# Binding the edge of a leucine-rich repeat

An exposed β-strand poses a mixed chemical problem: its backbone offers hydrogen bonds, while the side chains around it range from oily to charged. Here the strand belongs to an F-box/LRR-repeat protein 15/At3g58940/PEG3-like LRR domain-containing protein from Brassicaceae, and an 83-residue minibinder meets it with a strand and a helix.

Target sequence: MWIGIAYAHHVRELELNATSNNRETFRFPRSLYNCETLETLKLRAWVLVDVPSQACLKSLRTLHLHYVDYKDHSSFPNLLFGCPNLENLLLRHNQYYGQIFTIAVPSLRTLTIYDYNDGKDFVGYVINAPSLKYLNIHGFKALNCCLIENAPELVEANIDKSLR

Starting binder: NDDDNGMIVELKLFLTPDDSDKPDATVTLDLGSRKATLLLERPGAGGGRPVIPDMPIPADSDDEAILNEVLAEAKRAYAAAYQ

Folding the sequences together gives this model.
Amino acid sequence: MWIGIAYAHHVRELELNATSNNRETFRFPRSLYNCETLETLKLRAWVLVDVPSQACLKSLRTLHLHYVDYKDHSSFPNLLFGCPNLENLLLRHNQYYGQIFTIAVPSLRTLTIYDYNDGKDFVGYVINAPSLKYLNIHGFKALNCCLIENAPELVEANIDKSLR
Amino acid sequence: NDDDNGMIVELKLFLTPDDSDKPDATVTLDLGSRKATLLLERPGAGGGRPVIPDMPIPADSDDEAILNEVLAEAKRAYAAAYQ
Repeated sequence: MWIGIAYAHHVRELELNATSNNRETFRFPRSLYNCETLETLKLRAWVLVDVPSQACLKSLRTLHLHYVDYKDHSSFPNLLFGCPNLENLLLRHNQYYGQIFTIAVPSLRTLTIYDYNDGKDFVGYVINAPSLKYLNIHGFKALNCCLIENAPELVEANIDKSLR
Repeated sequence: NDDDNGMIVELKLFLTPDDSDKPDATVTLDLGSRKATLLLERPGAGGGRPVIPDMPIPADSDDEAILNEVLAEAKRAYAAAYQ
């Protein structure tokens, strides 16, 4: 049941695109990591993800992170921990981040990764997603770490190693 | 001045649960010129005219505080226009 006008004051989807000519980043507002109504969040480009440990995006079902920066190695896991009902995750990475990305999301259904880093340094993903049905990997070199620890529901895995 | 940020931040706010790919509001922050614009995109609220054209952003302002103030104004303006 859709209630359009009654929710005019509640943000359901937020798309943020930061364009920079000097390589600076825009820090995504820390208070928005507690938006109770937000169902879709899309962050793009020169955005800094700096997530407090108390993040709570309880309605978030879709998260897209395109070419974003992370403040530290805890910001990515803190963000995911704050999204207990997340179903769709899309990551587009084009640089070395100096970390392994652990994706431990019980509700996750679809995971899409675009990672065209050429793999000069070890980079990787660890996937613990007991509800995951669809995995899509693009640009990933086979020798980088992509460890599937837990994905018993996986229906389809698409791997495209084309360099773009 | 190298303190000037040549950054443009565009936020698209989707408030109604329909299938439109057109946002309800667009917020633009020009951090180089330190101005903010709020645009209500739906008919009946100015039809795409800026609500907050070129609101100055003080040079020392915390970017998060500025964005939160503009988002709060967007919510207030949307409520006033569409109740």

Every structure and change in binding here is computed, not measured. Each design adds substitutions to the best design so far and is compared with it.

## L11Q

Suppose L11Q enters the binder: what happens to binding? It likely weakens sharply. Leu11, on the binder's first strand, rests against target Leu14 and Leu16. Glutamine yields no reliable bound structure, perhaps because its polar amide is costly to bury there.

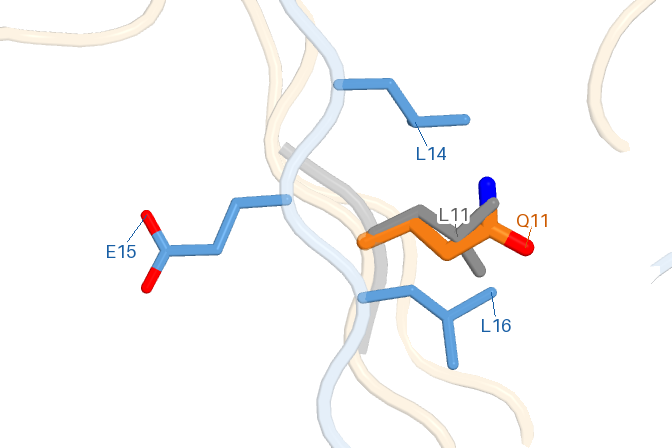
L11Q, with the old side chain gray, the new one orange and target Leu14, Glu15 and Leu16 blue. Here and below, any dashes link polar atoms that lie close in one sampled model; a bond that most other predictions lack is treated as absent in the text.

## I8L

Would the I8L variant lose its grip? No, the predicted grip stays about the same. Either residue pairs with target Thr19 through the strand backbone, which needs no particular side chain. Binder Met7 loses contact with target Phe26, at little apparent cost.

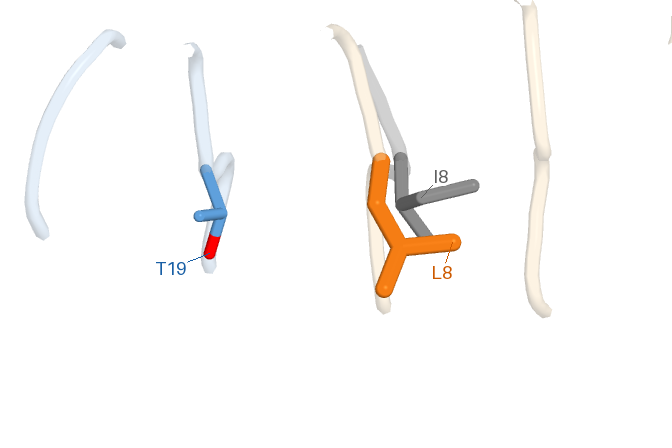
I8L beside target Thr19.

## E64D

Would I regret ordering E64D? Not really; modelled binding hardly changes. Glu64, on the binder's helix, hydrogen-bonds to the backbone of target Arg30 and Ser31. The shorter aspartate keeps those bonds and adds another to Ser31, but no longer reaches target Pro29.

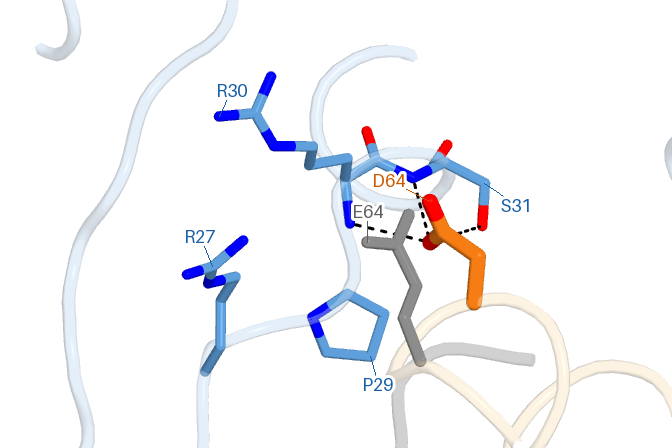
E64D with target Arg27, Pro29, Arg30 and Ser31.

## A79S and Y82W

What do A79S and Y82W do to the strength of the complex? Nothing notable is predicted. Neither helix position makes steady contact with the target, before or after. The starting binder remains the best design so far.

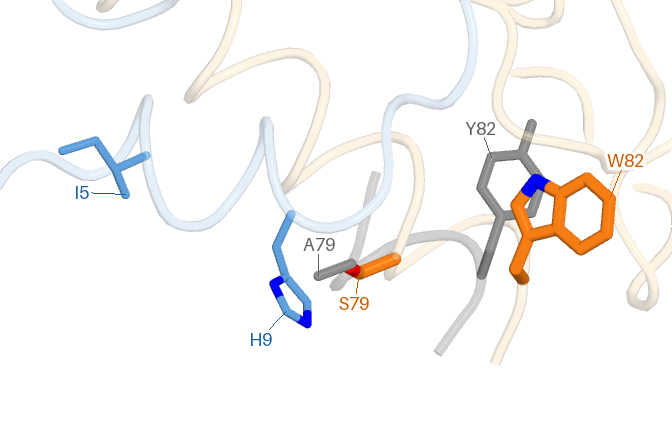
A79S and Y82W with target Ile5 and His9.

## K12R and F14R

Suppose K12R and F14R arrive together: how does binding respond? It likely improves, and both are carried forward. These strand positions keep their backbone hydrogen bonds. Binder Arg12 now lies against target Glu15, while Arg14 forms a salt bridge with target Glu13, which phenylalanine could only rest against. Positive charge plausibly suits this acidic pair, though neither substitution can be credited alone.

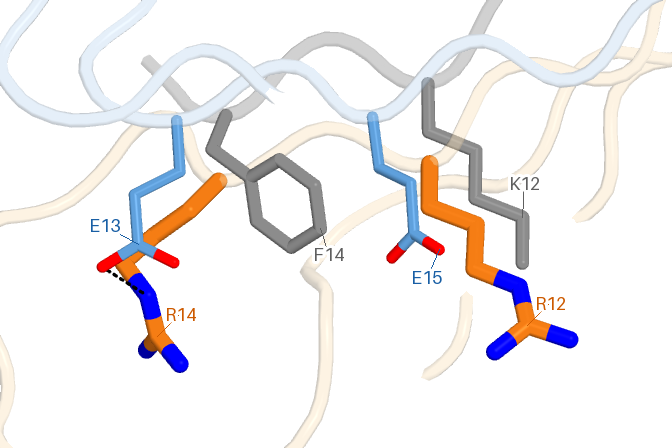
K12R and F14R with target Glu13 and Glu15.

## P43I

Would P43I loosen the binder's hold? Yes, according to the prediction. This loop position has no steady target contact with either residue. Binder Arg12 even gains a salt bridge to target Glu15, so the contacts do not explain the decline.

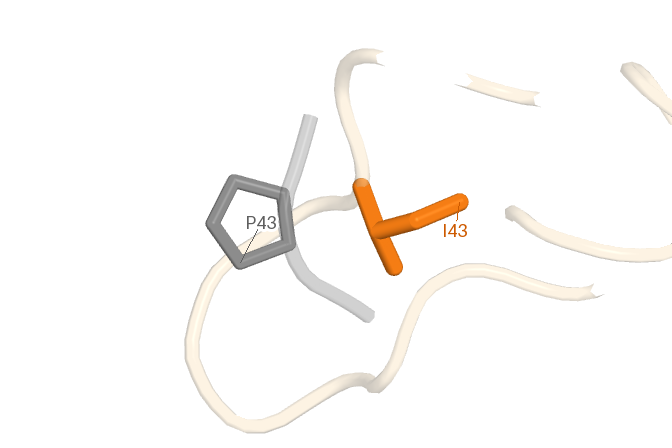
P43I, with no target residue close enough to draw.

## P50I

Is P50I an order I'd regret? Probably; computed binding gets worse. Neither residue at this loop position steadily touches the target. Proline's rigid ring may help shape the binder, but the contacts offer no explanation.

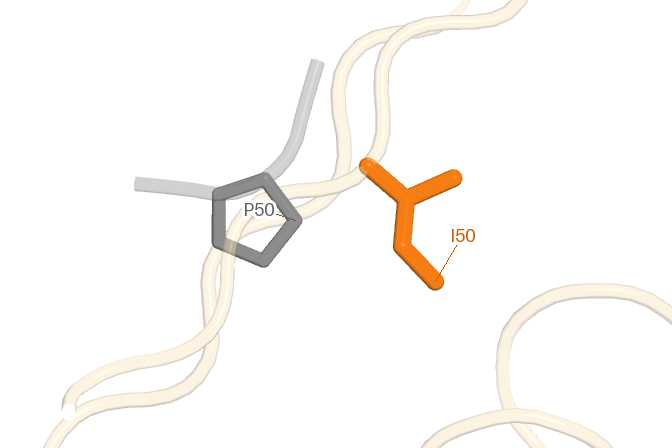
P50I, with no target residue near enough to show.

## L11H

What does L11H do to the complex? It is predicted to weaken it greatly. The binder strand's leucine sits against target Leu14 and Leu16, whereas histidine leaves the bound arrangement uncertain. A rigid, polar ring seems a poor match for that greasy surface.

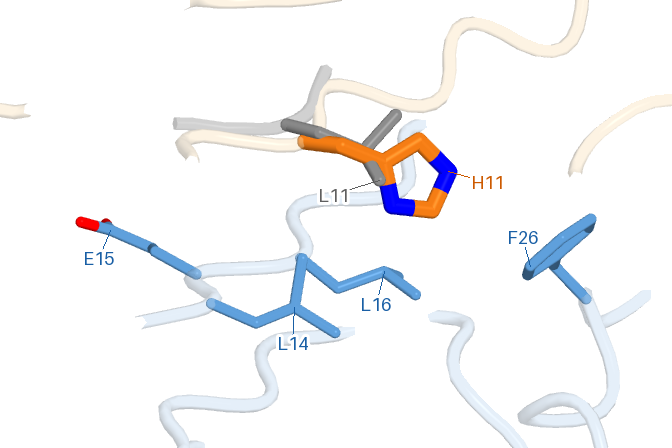
L11H with target Leu14, Glu15, Leu16 and Phe26.

## L15S

If L15S is introduced, what becomes of binding? It probably weakens. Binder Leu15, in the loop after the first strand, nestles against target Val11. Small, polar serine only grazes target His10, Val11 and Arg12, and binder Leu71 loses target Leu32. Reduced hydrophobic contact is a likely cause.

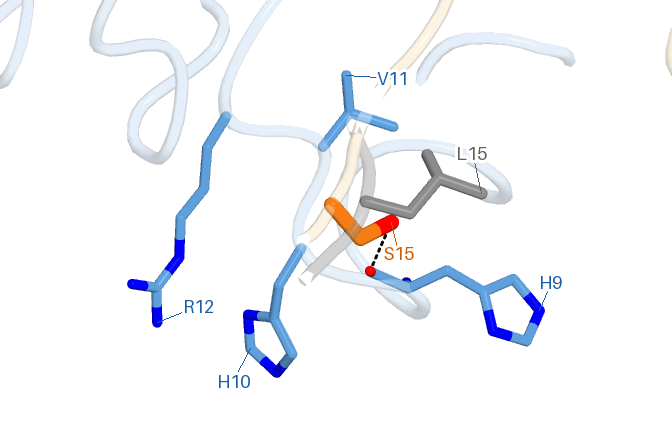
L15S with target His9, His10, Val11 and Arg12.

## L15A

Would the L15A variant lose grip? Yes, its grip is expected to loosen. Alanine gives up target Val11 and just brushes His10 and Arg12. The binder shifts, and its Leu71 again leaves target Leu32. Since alanine is nonpolar, both results suggest that leucine's bulk matters.

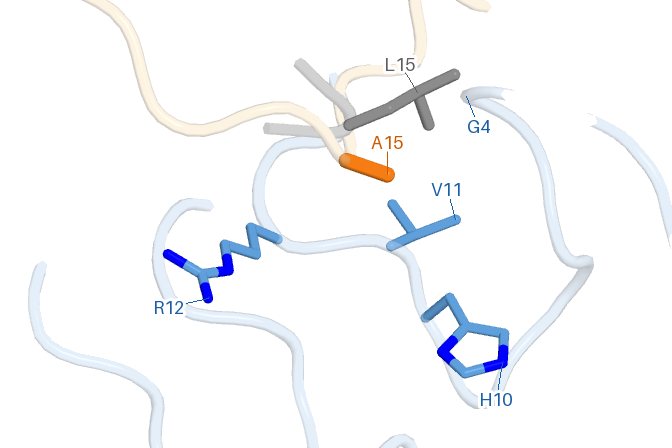
L15A with target Gly4, His10, Val11 and Arg12.

## R14H

Would I be sorry to have ordered R14H? Probably; predicted binding declines. Histidine preserves the strand's backbone bonds but, being shorter and mostly neutral, loses the salt bridge to target Glu13. That suggests the bridge is useful, although binder Leu15 also parts from target Val11.

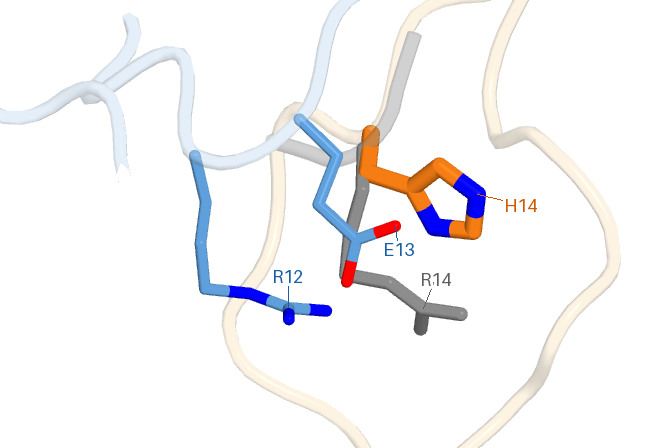
R14H with target Arg12 and Glu13.

## L11T and L13D

How do L11T and L13D affect the strength of the complex? The modelled complex is far weaker. Both strand leucines contact target Leu14, and binder Leu11 also meets target Leu16. With threonine and aspartate, no dependable binding mode emerges. Burying a hydroxyl and a charge is probably costly, but their effects cannot be separated.

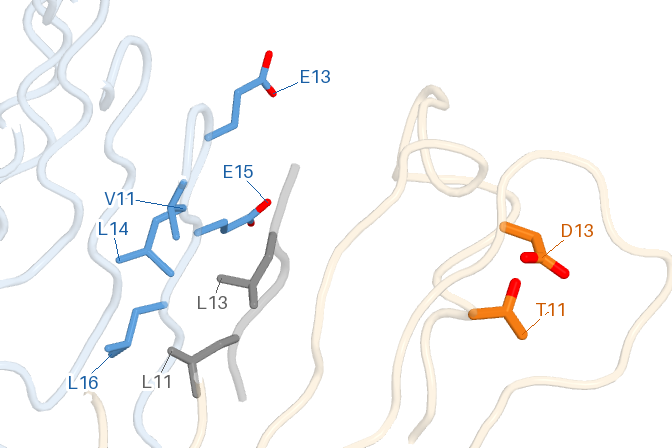
L11T and L13D laid onto the earlier design's pose, with target Val11, Glu13, Leu14, Glu15 and Leu16.

## I8L with the arginines in place

Suppose I8L joins the two arginines: what happens to binding? Probably very little. The backbone bond to target Thr19 persists. Binder Arg12 gains a salt bridge to target Glu15, and binder Thr16 a hydrogen bond to target Arg12, without clear benefit. Isoleucine stays.

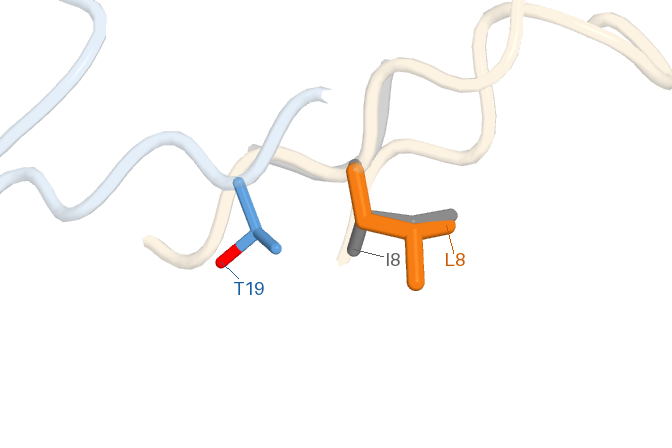
I8L next to target Thr19.

## L11V

Would L11V cost the binder its grip? No, the predicted grip tightens, making this the best design so far. Valine keeps target Leu16 but lets go of Leu14. Meanwhile, binder Val9 reaches target Ala18, and binder Asp63 meets target Arg27. Unlike the polar replacements here, valine stays hydrophobic, and its compact, strand-favoring shape may let its neighbors settle closer.

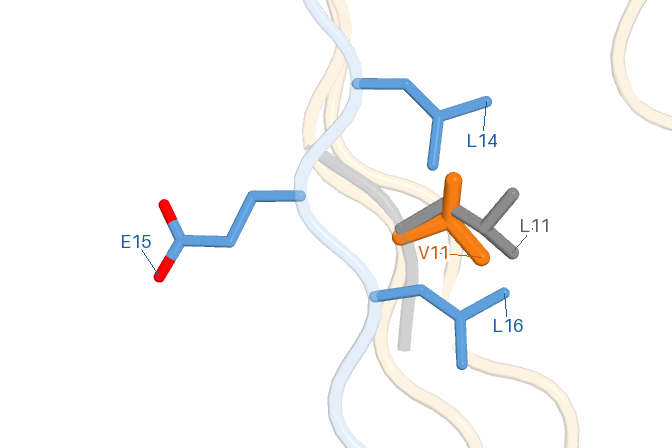
L11V with target Leu14, Glu15 and Leu16.

## V9I and P43I

Would I regret ordering V9I with P43I? Very likely; computed binding is far worse. On the strand, Ile9 touches target Leu16, Ala18 and Phe26 just as valine does, and loop position 43 still lacks steady contact. However, binder Leu31 loses target Phe26, and binder Asp63 loses target Arg27. Isoleucine may crowd the interface, but P43I was already unfavorable alone, so V9I's share is unknown.

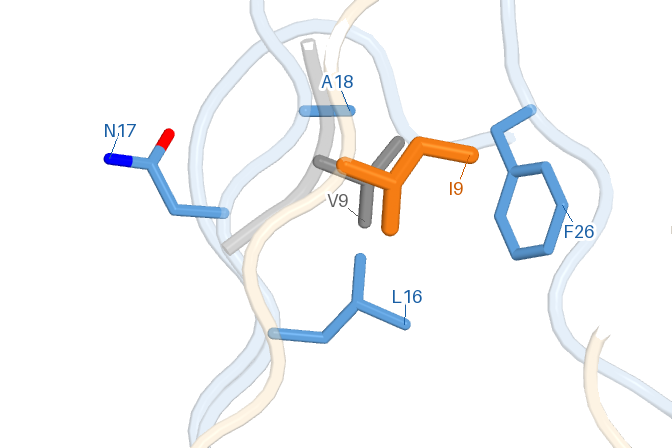
V9I with target Leu16, Asn17, Ala18 and Phe26.

## M7A and N68K

What do M7A and N68K do to the complex? Its predicted strength falls steeply. Met7, on the binder's strand, spans target Glu24, Thr25 and Phe26, whereas alanine only skims target Thr19 and Ser20. On the helix, Lys68 trades asparagine's hydrogen bond to target His9 for a glancing contact with Ser31. Binder Leu67 also loses target Leu16. Either substitution, or both, could be responsible.

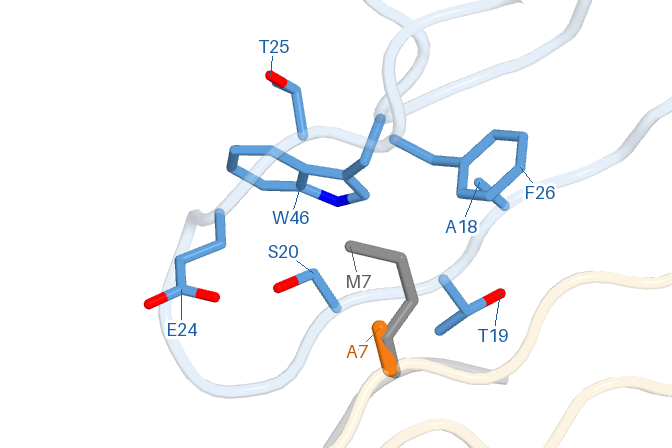
M7A with nearby target residues, including Thr19, Ser20, Glu24, Thr25 and Phe26.

## K12R, F14R and L11V together

The best design overall carries these three substitutions. It is predicted to bind far better than the start, with a confidently modelled interface.

Final binder: NDDDNGMIVEVRLRLTPDDSDKPDATVTLDLGSRKATLLLERPGAGGGRPVIPDMPIPADSDDEAILNEVLAEAKRAYAAAYQ

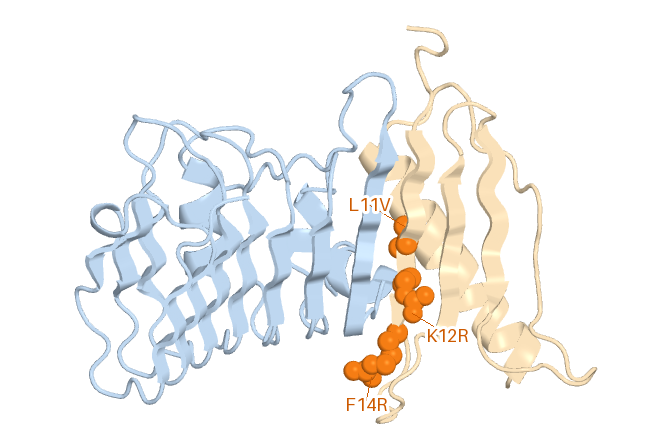
The final complex, with the target pale blue, the binder pale orange and the side chains changed by L11V, K12R and F14R as orange spheres.

## What this target wants

The predictions favor a binder strand whose positions 8, 10, 12 and 14 pair with the target's backbone from Thr19 to Arg12. Between them belong hydrophobic side chains: valine at 9 and 11 and leucine at 13, covering target Leu14, Leu16, Ala18 and Phe26. Arginines at binder positions 12 and 14 complement target Glu15, Glu13 and Glu39, and a full-sized leucine at 15 covers target Val11. The binder's helix extends the oily surface with Leu67 and Leu71, while position 64 accepts either acidic residue.

The same predictions argue against polar residues at binder position 11, small ones at 15, histidine at 14 and isoleucine in place of loop Pro43 or Pro50. Keeping Met7, Val9, Leu13 and Asn68 also looks prudent, although that evidence comes only from paired substitutions.